User: This site on 2,4-dihydroxyhept-2-ene-1,7-dioic acid aldolase from Halotalea alkalilenta mixes charged side chains, histidines and hydrophobic patches across helices and loops. How can an antibody Fv cover such a surface without leaving polar groups unpartnered?

Target: MPVSHALTSTTNPELVINKLKRHWAHKENLTLSEHTDGLLIQFSRGRCLLTTQGNTLVAQLDSDDEAAHGHLETVMKEHLERFSPRDETLVLEWRRG

Starting Fv: VH: QVQLQQSGAELMKPGASVKISCKATGYNILDDELAWVKQRPGHGLEWIGEIDPQLGVINYNEKFKGKATFTADTSSNTAYMQLSSLTSEDSAVYYCARAGIKYYALDYWGQGTTLTVSS VL: DIQMTQTTSSLSASLGDRVTISCRASQDVEDYLNWYQQKPDGTVKLLIYYSSKLHSGVPSRFSGSGSGTDYSLTISNLEQEDIATYFCQQSDLYPFTFGGGTKLEIK

This is the structural model for those sequences.
Amino acid sequence: MPVSHALTSTTNPELVINKLKRHWAHKENLTLSEHTDGLLIQFSRGRCLLTTQGNTLVAQLDSDDEAAHGHLETVMKEHLERFSPRDETLVLEWRRG
Amino acid sequence: QVQLQQSGAELMKPGASVKISCKATGYNILDDELAWVKQRPGHGLEWIGEIDPQLGVINYNEKFKGKATFTADTSSNTAYMQLSSLTSEDSAVYYCARAGIKYYALDYWGQGTTLTVSS
Amino acid sequence: DIQMTQTTSSLSASLGDRVTISCRASQDVEDYLNWYQQKPDGTVKLLIYYSSKLHSGVPSRFSGSGSGTDYSLTISNLEQEDIATYFCQQSDLYPFTFGGGTKLEIK
């Protein structure tokens, strides 16, 4: 099962996570679960855990197959970068493993 | 070249259901989201919602929940919208359009499907 | 829902003119503002996305500008093929709402 992770520097990783949570609050076939310091996003063919470590947004993505994984990497990258804090441009880079 | 070909015009009676198809050529519908838009004279354009065909993730405009149902058939590269319990308010032109993931801009549109609901 | 307002519903101009079409959002849409052209035959094309980014294949005489709640589409050197209705759309918050449209005619 493919797995990727990303460590992204930002002054406000909690803001990024909260904006994504609100943006996806009404999507069907998607489950959002709050954790003490993060958000678990469950898709039908994968899952993404977002957590914070100081000024680092920590993302871990694991998927059921390679096709779903590539698409989920794109979905998560594009959405997290969309929610960059003011005056920042987040660049999320996935690494396999 | 990306194209979205919609099914033909429909004449329906109140209370019926209709299913509009949107066949993609020139790209794989698994790669992007697909949106549906309603256009009535005097009511402008209304975003009905969108589907990610690969993930099955759907976002409906609340106004259309229970009215519209989205599906996709990846083997035929075709998306569908079903409209249920038709009324005269459902008479409109309906478009499908490809939506990018980041900006949700509708970069390619189908030709439109005219639905007429008459009592 | 975010309301999108195009106060000018109809606009006449001459070939070669510079035309500006305005769009106002009921709240800040953070540059997530797209412009579409609908020809009289119903054909719809994307012109501008994210306030000012030109979609591939769109002539450079089209440009977009604005921020916050106030956005504009500018057509320089107006051509006959530009006869159409122009719609703005916000894609910041669901549901992604459209303006009422501005119909452009050539005198």

Reply: Substitutions let us probe that, comparing each candidate with the best design so far. All structures and binding effects here are computed estimates, untested by experiment. H: and L: mark the heavy and light chains, numbered sequentially; target residues have no prefix.

User: What happens with H:aspartate 31 to tyrosine and H:glutamate 50 to serine?

Reply: Computed binding goes down sharply, and no reliable pose emerges. H:Asp31 in CDR-H1 only grazes His71, but H:Glu50 in CDR-H2 forms a salt bridge with Lys27. Serine cannot supply that charge, though the bulky tyrosine may also contribute.

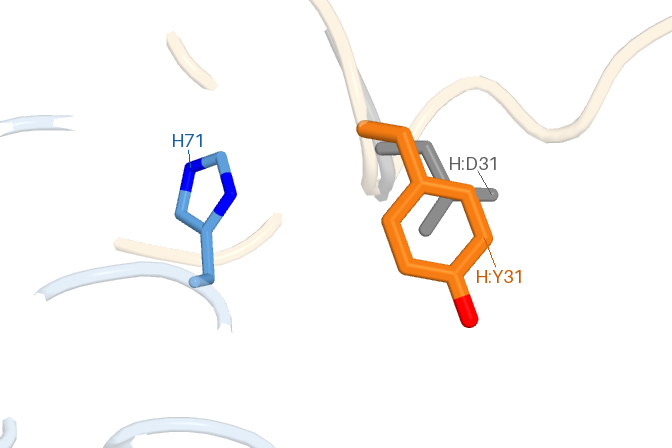
H:aspartate 31 to tyrosine beside His71, with the old side chain gray, the new one orange and target residues blue. The close-ups each come from a single predicted structure, whose polar contacts are dashed; the text goes by what most predictions agree on, which may be fewer bonds.

User: And H:aspartate 31 to histidine with H:leucine 55 to tryptophan?

Reply: This is far inferior by the score, with no dependable pose. H:Leu55 in CDR-H2 nestles against Phe43, His71 and Leu72, while its backbone hydrogen-bonds to Ser44. Tryptophan may be too large for that space.

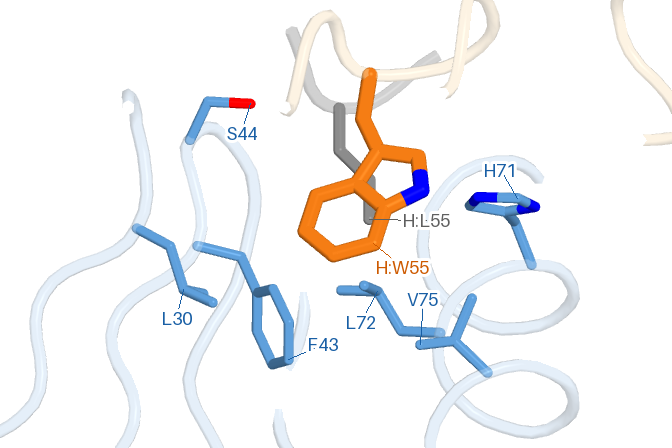
H:leucine 55 to tryptophan near Phe43, His71 and Leu72.

User: What about H:aspartate 31 to valine and L:tyrosine 32 to arginine?

Reply: Computed binding goes down. H:Val31 still just brushes His71. In CDR-L1, L:Arg32 keeps the tyrosine's contact with Arg82 and its hydrogen bond to that residue's backbone, but brings like charges together, a plausible penalty. The backbone bond from H:Lys102 to Arg82 also disappears.

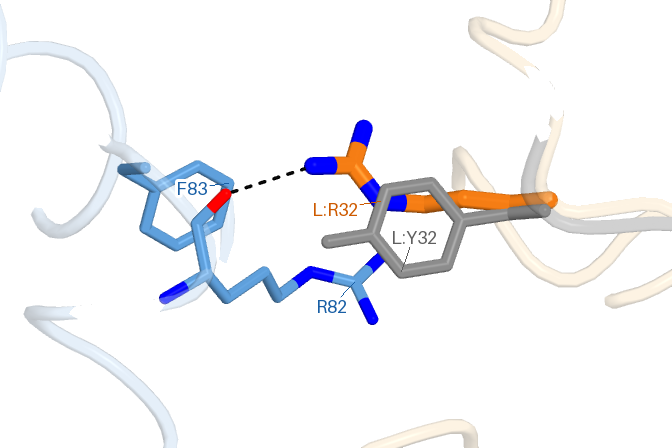
L:tyrosine 32 to arginine beside Arg82 and Phe83.

User: Suppose we change H:glutamine 54 to alanine and H:tyrosine 104 to arginine?

Reply: The candidate is much inferior by the score and cannot be placed reliably. H:Gln54 rests on His71, while H:Tyr104 in CDR-H3 hydrogen-bonds to His23 and His79 and lies against Arg82. Arginine there may be repelled, and alanine offers less surface.

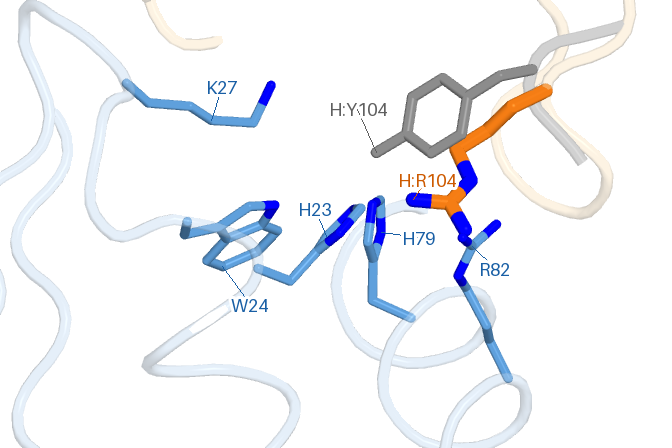
H:tyrosine 104 to arginine, overlaid on the earlier pose near His23, His79 and Arg82.

User: How about H:glycine 56 to glutamine and H:isoleucine 101 to phenylalanine?

Reply: Computed binding goes up, and both substitutions carry forward. H:Gln56 keeps glycine's backbone bond to Asn29. In CDR-H3, H:Ile101 touches Val75 and Glu78, whereas H:Phe101 also reaches His71, Thr74 and His79, with a backbone bond to His79. The broad ring probably covers this helix better, although its effect is not isolated. H:Glu33 also gains a salt bridge to Lys27, and H:Lys102 a backbone bond to Glu78.

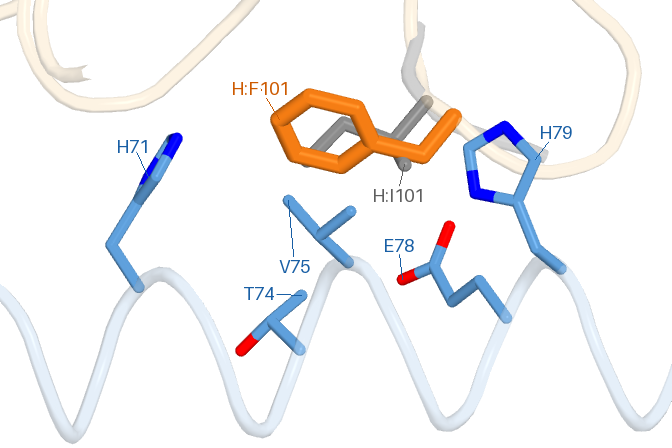
H:isoleucine 101 to phenylalanine by His71, Thr74, Val75, Glu78 and His79.

User: What if we combine H:leucine 55 to arginine, H:isoleucine 58 to leucine, H:phenylalanine 101 to methionine and L:tyrosine 94 to leucine?

Reply: Computed binding goes down steeply, leaving the pose uncertain. Arginine would put charge into the largely nonpolar Phe43 and Leu72 patch. The rings of H:Phe101 on the helix and L:Tyr94 on His23 and Lys27 are both removed. H:Ile58 bonds to Glu28 through its backbone, which leucine could also do.

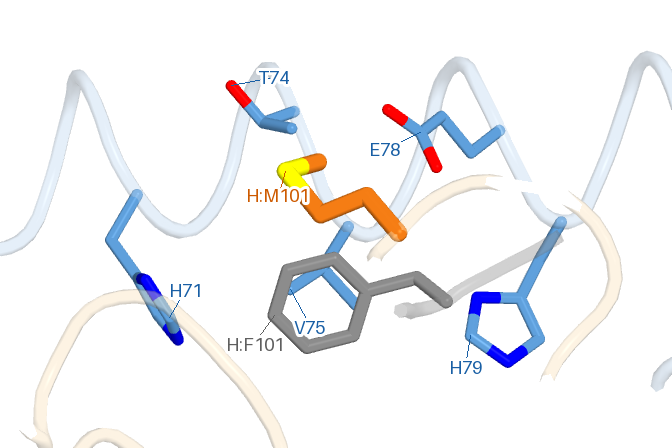
H:phenylalanine 101 to methionine, overlaid on the earlier pose near Val75 and His79.

User: Consider H:asparagine 28 to aspartate, H:aspartate 31 to serine, L:tyrosine 32 to tryptophan and L:serine 91 to threonine.

Reply: This set is superior by the score and is kept. H:Asp28 stays clear of the target, H:Ser31 still skims His71, and L:Thr91 in CDR-L3 preserves the backbone bond to Arg82. L:Trp32 gives up tyrosine's hydrogen bond but lies against Arg82, where a larger ring may suit the flat, positive guanidinium group. Backbone bonds from H:Leu55 to Ser44 and H:Lys102 to Glu78 lapse, so the contacts do not clearly explain the gain.

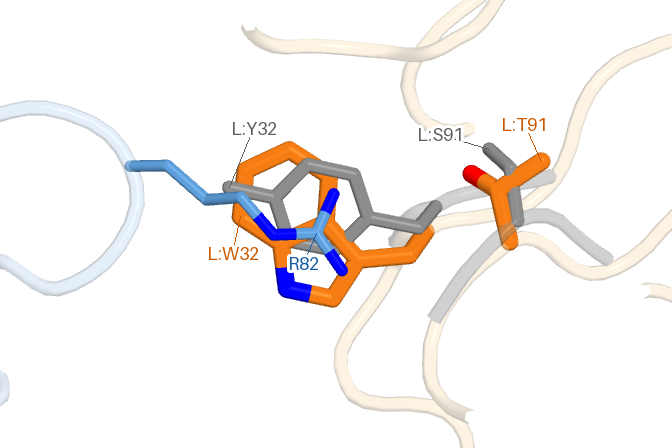
L:tyrosine 32 to tryptophan and L:serine 91 to threonine around Arg82.

User: And H:leucine 55 to arginine with H:phenylalanine 101 to leucine?

Reply: Computed binding goes down a long way, without a trustworthy pose. Charge again enters the Phe43 and Leu72 patch while the helix loses its aromatic cover, so the two possible costs remain entangled.

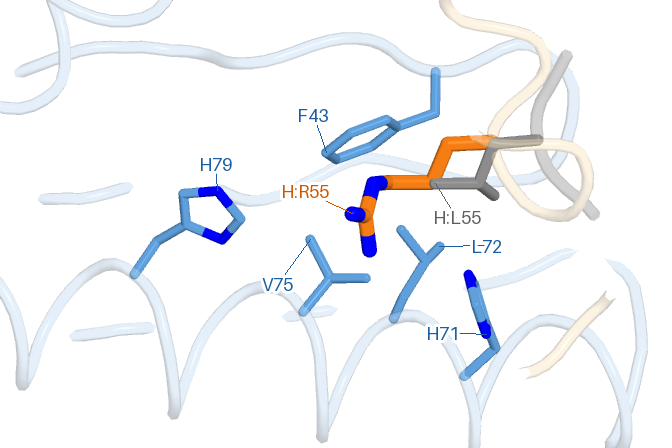
H:leucine 55 to arginine, overlaid on the earlier pose near Phe43, His71 and Leu72.

User: What comes of H:valine 57 to aspartate and H:tyrosine 104 to arginine?

Reply: By the score it is far inferior, and its placement is unresolved. H:Val57 in CDR-H2 sits against Lys27 and Leu30. Aspartate might pair with the lysine but poorly matches the leucine, and H:Arg104 would again approach Arg82.

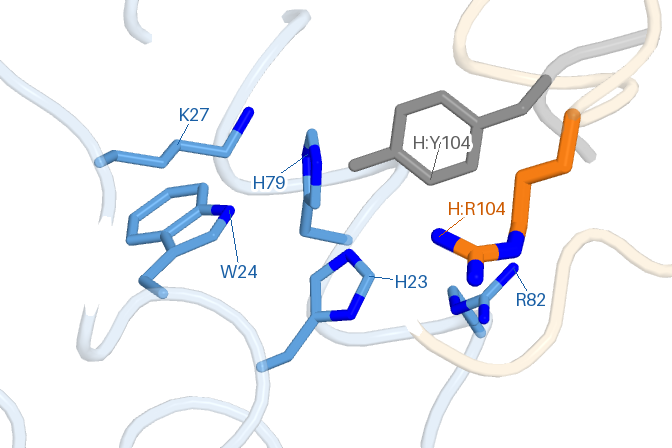
H:tyrosine 104 to arginine, overlaid on the earlier pose near His23, Lys27 and Arg82.

User: How do H:glutamine 54 to leucine and H:asparagine 59 to alanine fare?

Reply: Computed binding goes up, making this the best design so far. In CDR-H2, H:Leu54 trades glutamine's bond to the Ala67 backbone for contact with Arg45 and Ala68, while keeping His71. That wider nonpolar contact may outweigh the lost bond. H:Ala59 only brushes His26 and Lys27, where asparagine leans on Lys27. The backbone bonds to Ser44 and Glu78 return, and L:Tyr94 reaches His26.

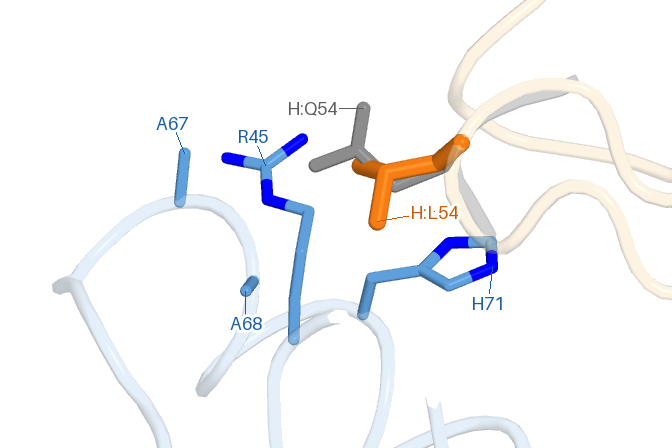
H:glutamine 54 to leucine among Arg45, Ala67, Ala68 and His71.

User: What about H:aspartate 52 to serine and H:lysine 102 to proline?

Reply: Computed binding goes down markedly. H:Asp52 in CDR-H2 hydrogen-bonds to His71, whereas serine makes no lasting contact. H:Pro102 still touches Glu78 and Arg82 but loses the backbone bond to Glu78, consistent with proline's missing amide hydrogen. H:Leu54 leaves Arg45 and Ala68, and a new salt bridge from L:Asp92 to Arg22 apparently cannot compensate.

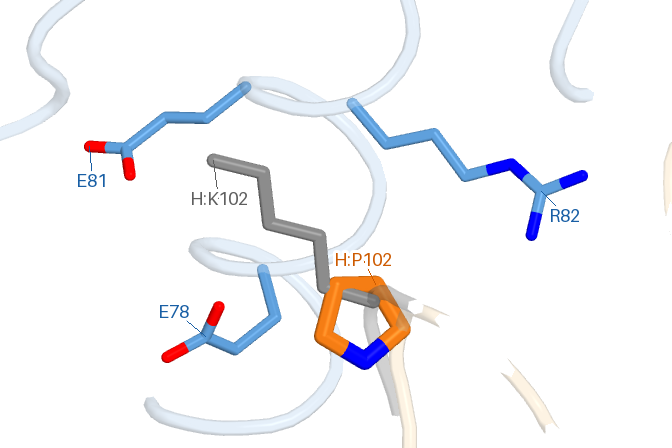
H:lysine 102 to proline beside Glu78, Glu81 and Arg82.

User: And H:tyrosine 104 to isoleucine with L:tyrosine 94 to leucine?

Reply: Computed binding is about unchanged, so neither is adopted. H:Ile104 loses the hydrogen bonds to His23 and His79, and L:Leu94 in CDR-L3 scarcely reaches His23 and His26. New contacts from L:Leu93 to Arg22 and L:Phe96 to His23 may offset this. Neither tyrosine appears indispensable.

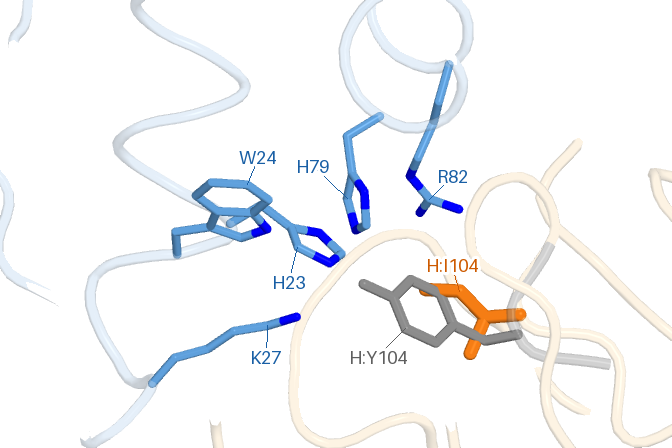
H:tyrosine 104 to isoleucine near His23, His79 and Arg82.

User: What do H:glutamate 50 to aspartate and L:aspartate 92 to glutamate do?

Reply: The score is roughly level, and the best design so far stands. The shorter H:Asp50 loses the Lys27 salt bridge, but H:Tyr104 gains a hydrogen bond to that lysine, perhaps compensating. L:Glu92 keeps the bond to Arg82, which uses the binder's backbone.

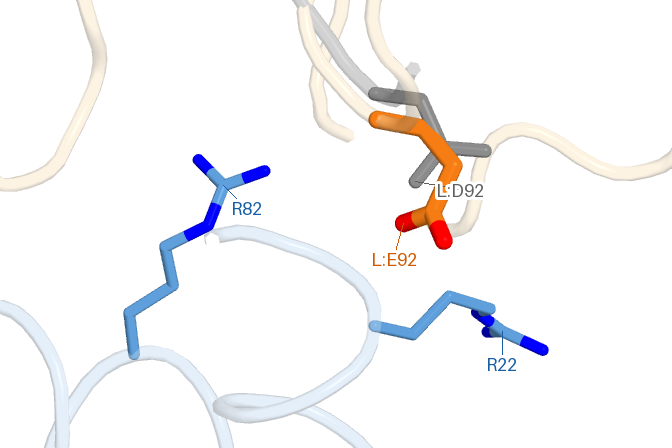
L:aspartate 92 to glutamate near Arg22 and Arg82.

User: Take H:aspartate 28 to asparagine, H:aspartate 52 to arginine, H:alanine 99 to serine and H:tyrosine 104 to glutamine.

Reply: Computed binding goes down heavily, and no convincing pose forms. H:Asp28 and H:Ala99 have no regular target partner. Arginine replaces the small acid bonded to His71, a plausible disruption, while glutamine removes the ring beside His23 and Arg82. Their shares are unknown.

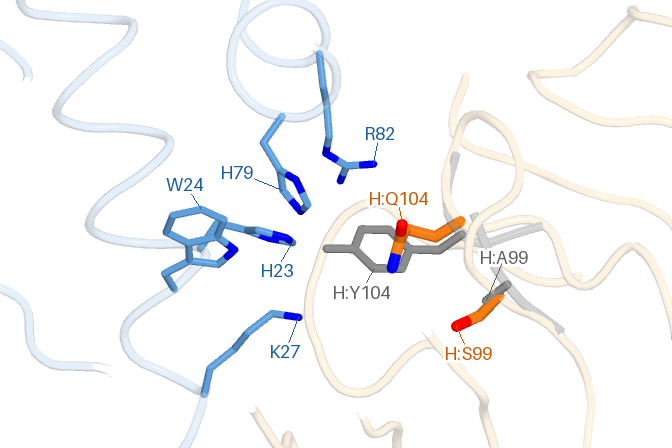
H:tyrosine 104 to glutamine and H:alanine 99 to serine, overlaid on the earlier pose near His23 and Arg82.

User: What about H:alanine 59 to asparagine, H:phenylalanine 101 to serine, L:threonine 91 to tyrosine and L:phenylalanine 96 to methionine?

Reply: The result is greatly inferior by the score. H:Ser101 hydrogen-bonds to Glu78 but abandons the ring's broad helix contact, a likely cost. H:Asn59 regains Lys27, L:Tyr91 keeps the backbone bond to Arg82, and L:Met96 loses a faint touch on His23. H:Leu54 also slips off Arg45 and Ala68.

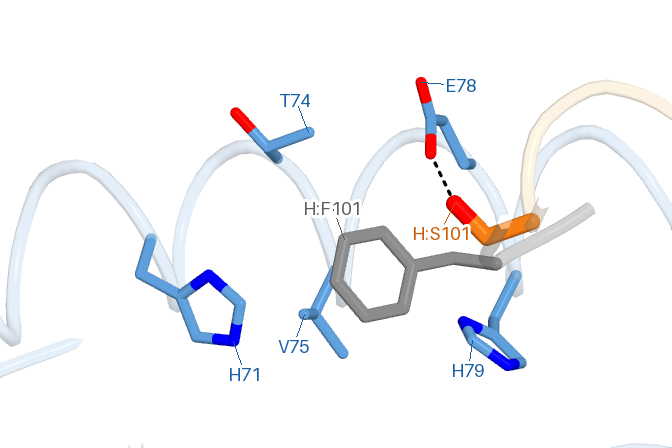
H:phenylalanine 101 to serine near Thr74, Val75 and Glu78.

User: And H:valine 57 to phenylalanine with L:phenylalanine 96 to serine?

Reply: Computed binding goes down substantially. H:Phe57 keeps Lys27 and Leu30 and adds Phe43, but H:Leu55 loses Phe43 and H:Leu54 loses Ala68, suggesting that the ring crowds its neighbors. L:Ser96 no longer reaches His23, and its small size might also loosen the Fv's own packing.

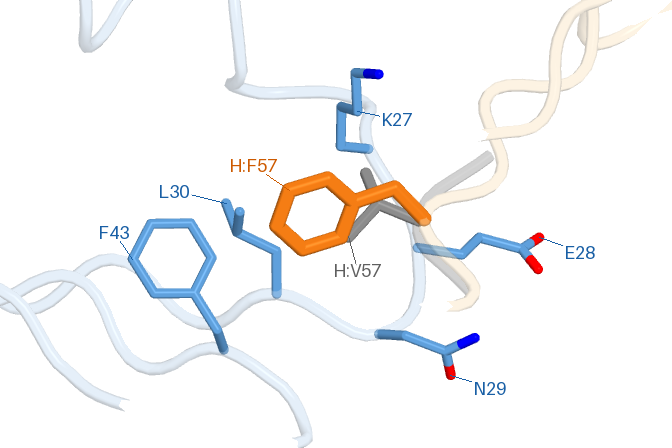
H:valine 57 to phenylalanine near Lys27, Leu30 and Phe43.

User: How about H:leucine 54 to isoleucine and H:phenylalanine 101 to lysine?

Reply: This candidate is inferior by the score. H:Ile54 keeps only His71, perhaps because its earlier branching shortens its reach. H:Lys101 still lies along Thr74, Val75 and Glu78 and keeps the backbone bond to His79, but no longer covers either histidine. H:Leu30 also loses its backbone bond to His71.

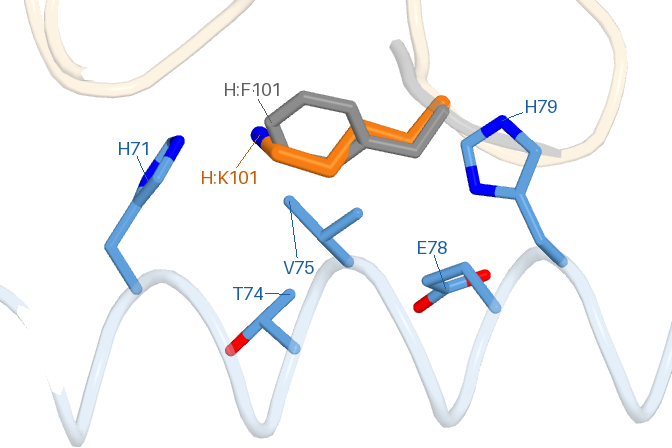
H:phenylalanine 101 to lysine by His71, Val75, Glu78 and His79.

User: What happens with H:leucine 30 to alanine, H:glutamine 56 to glycine, L:valine 29 to isoleucine and L:tryptophan 32 to phenylalanine?

Reply: Computed binding holds about steady, and none is retained. H:Ala30 and H:Gly56 keep their backbone bonds to His71 and Asn29, so their side chains seem to matter little. L:Ile29 stays away from the target, and L:Phe32 still offers Arg82 a ring.

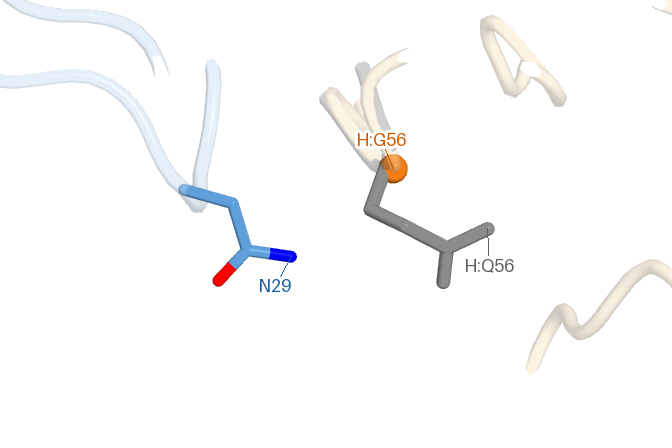
H:glutamine 56 to glycine beside Asn29.

User: Which design comes out best, and what does this target want?

Reply: The design from the candidate that introduces H:Leu54 and H:Ala59 is far superior to the start by the score, with a confidently predicted interface. It also carries H:Asp28, H:Ser31, H:Gln56, H:Phe101, L:Trp32 and L:Thr91.

Final Fv: VH: QVQLQQSGAELMKPGASVKISCKATGYDILSDELAWVKQRPGHGLEWIGEIDPLLQVIAYNEKFKGKATFTADTSSNTAYMQLSSLTSEDSAVYYCARAGFKYYALDYWGQGTTLTVSS VL: DIQMTQTTSSLSASLGDRVTISCRASQDVEDWLNWYQQKPDGTVKLLIYYSSKLHSGVPSRFSGSGSGTDYSLTISNLEQEDIATYFCQQTDLYPFTFGGGTKLEIK

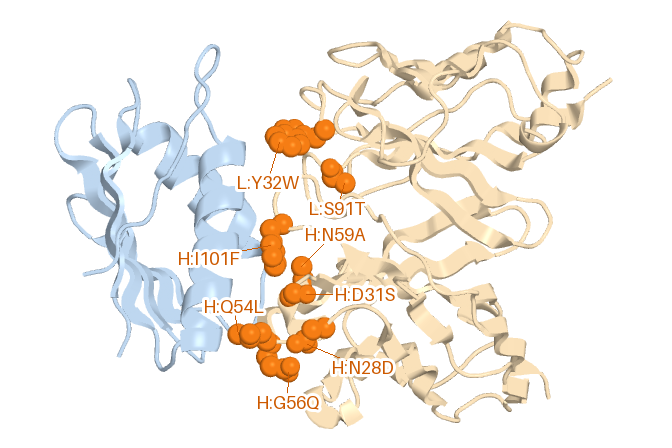
The final complex, with the target pale blue, the binder pale orange and side chains that differ from the start as orange spheres.

The predictions favor H:Phe101 across the helix from His71 to His79, H:Leu54 against Arg45 and Ala68, and compact nonpolar residues at H:55 and H:57 against Phe43, Leu72 and Leu30. They favor H:Asp52 beside His71, acids at H:33 and H:50 near Lys27, and an aromatic ring at L:32 against Arg82. Backbone bonds from H:30, H:56, L:91 and L:92 survive side-chain changes, and the tyrosines at H:104 and L:94 can give way together to aliphatic residues.

Since every candidate combines substitutions, the warnings are inferences: avoid positive charge beside Arg82, bulk or charge at H:55 and H:57, proline at H:102, and loss of the ring at H:101.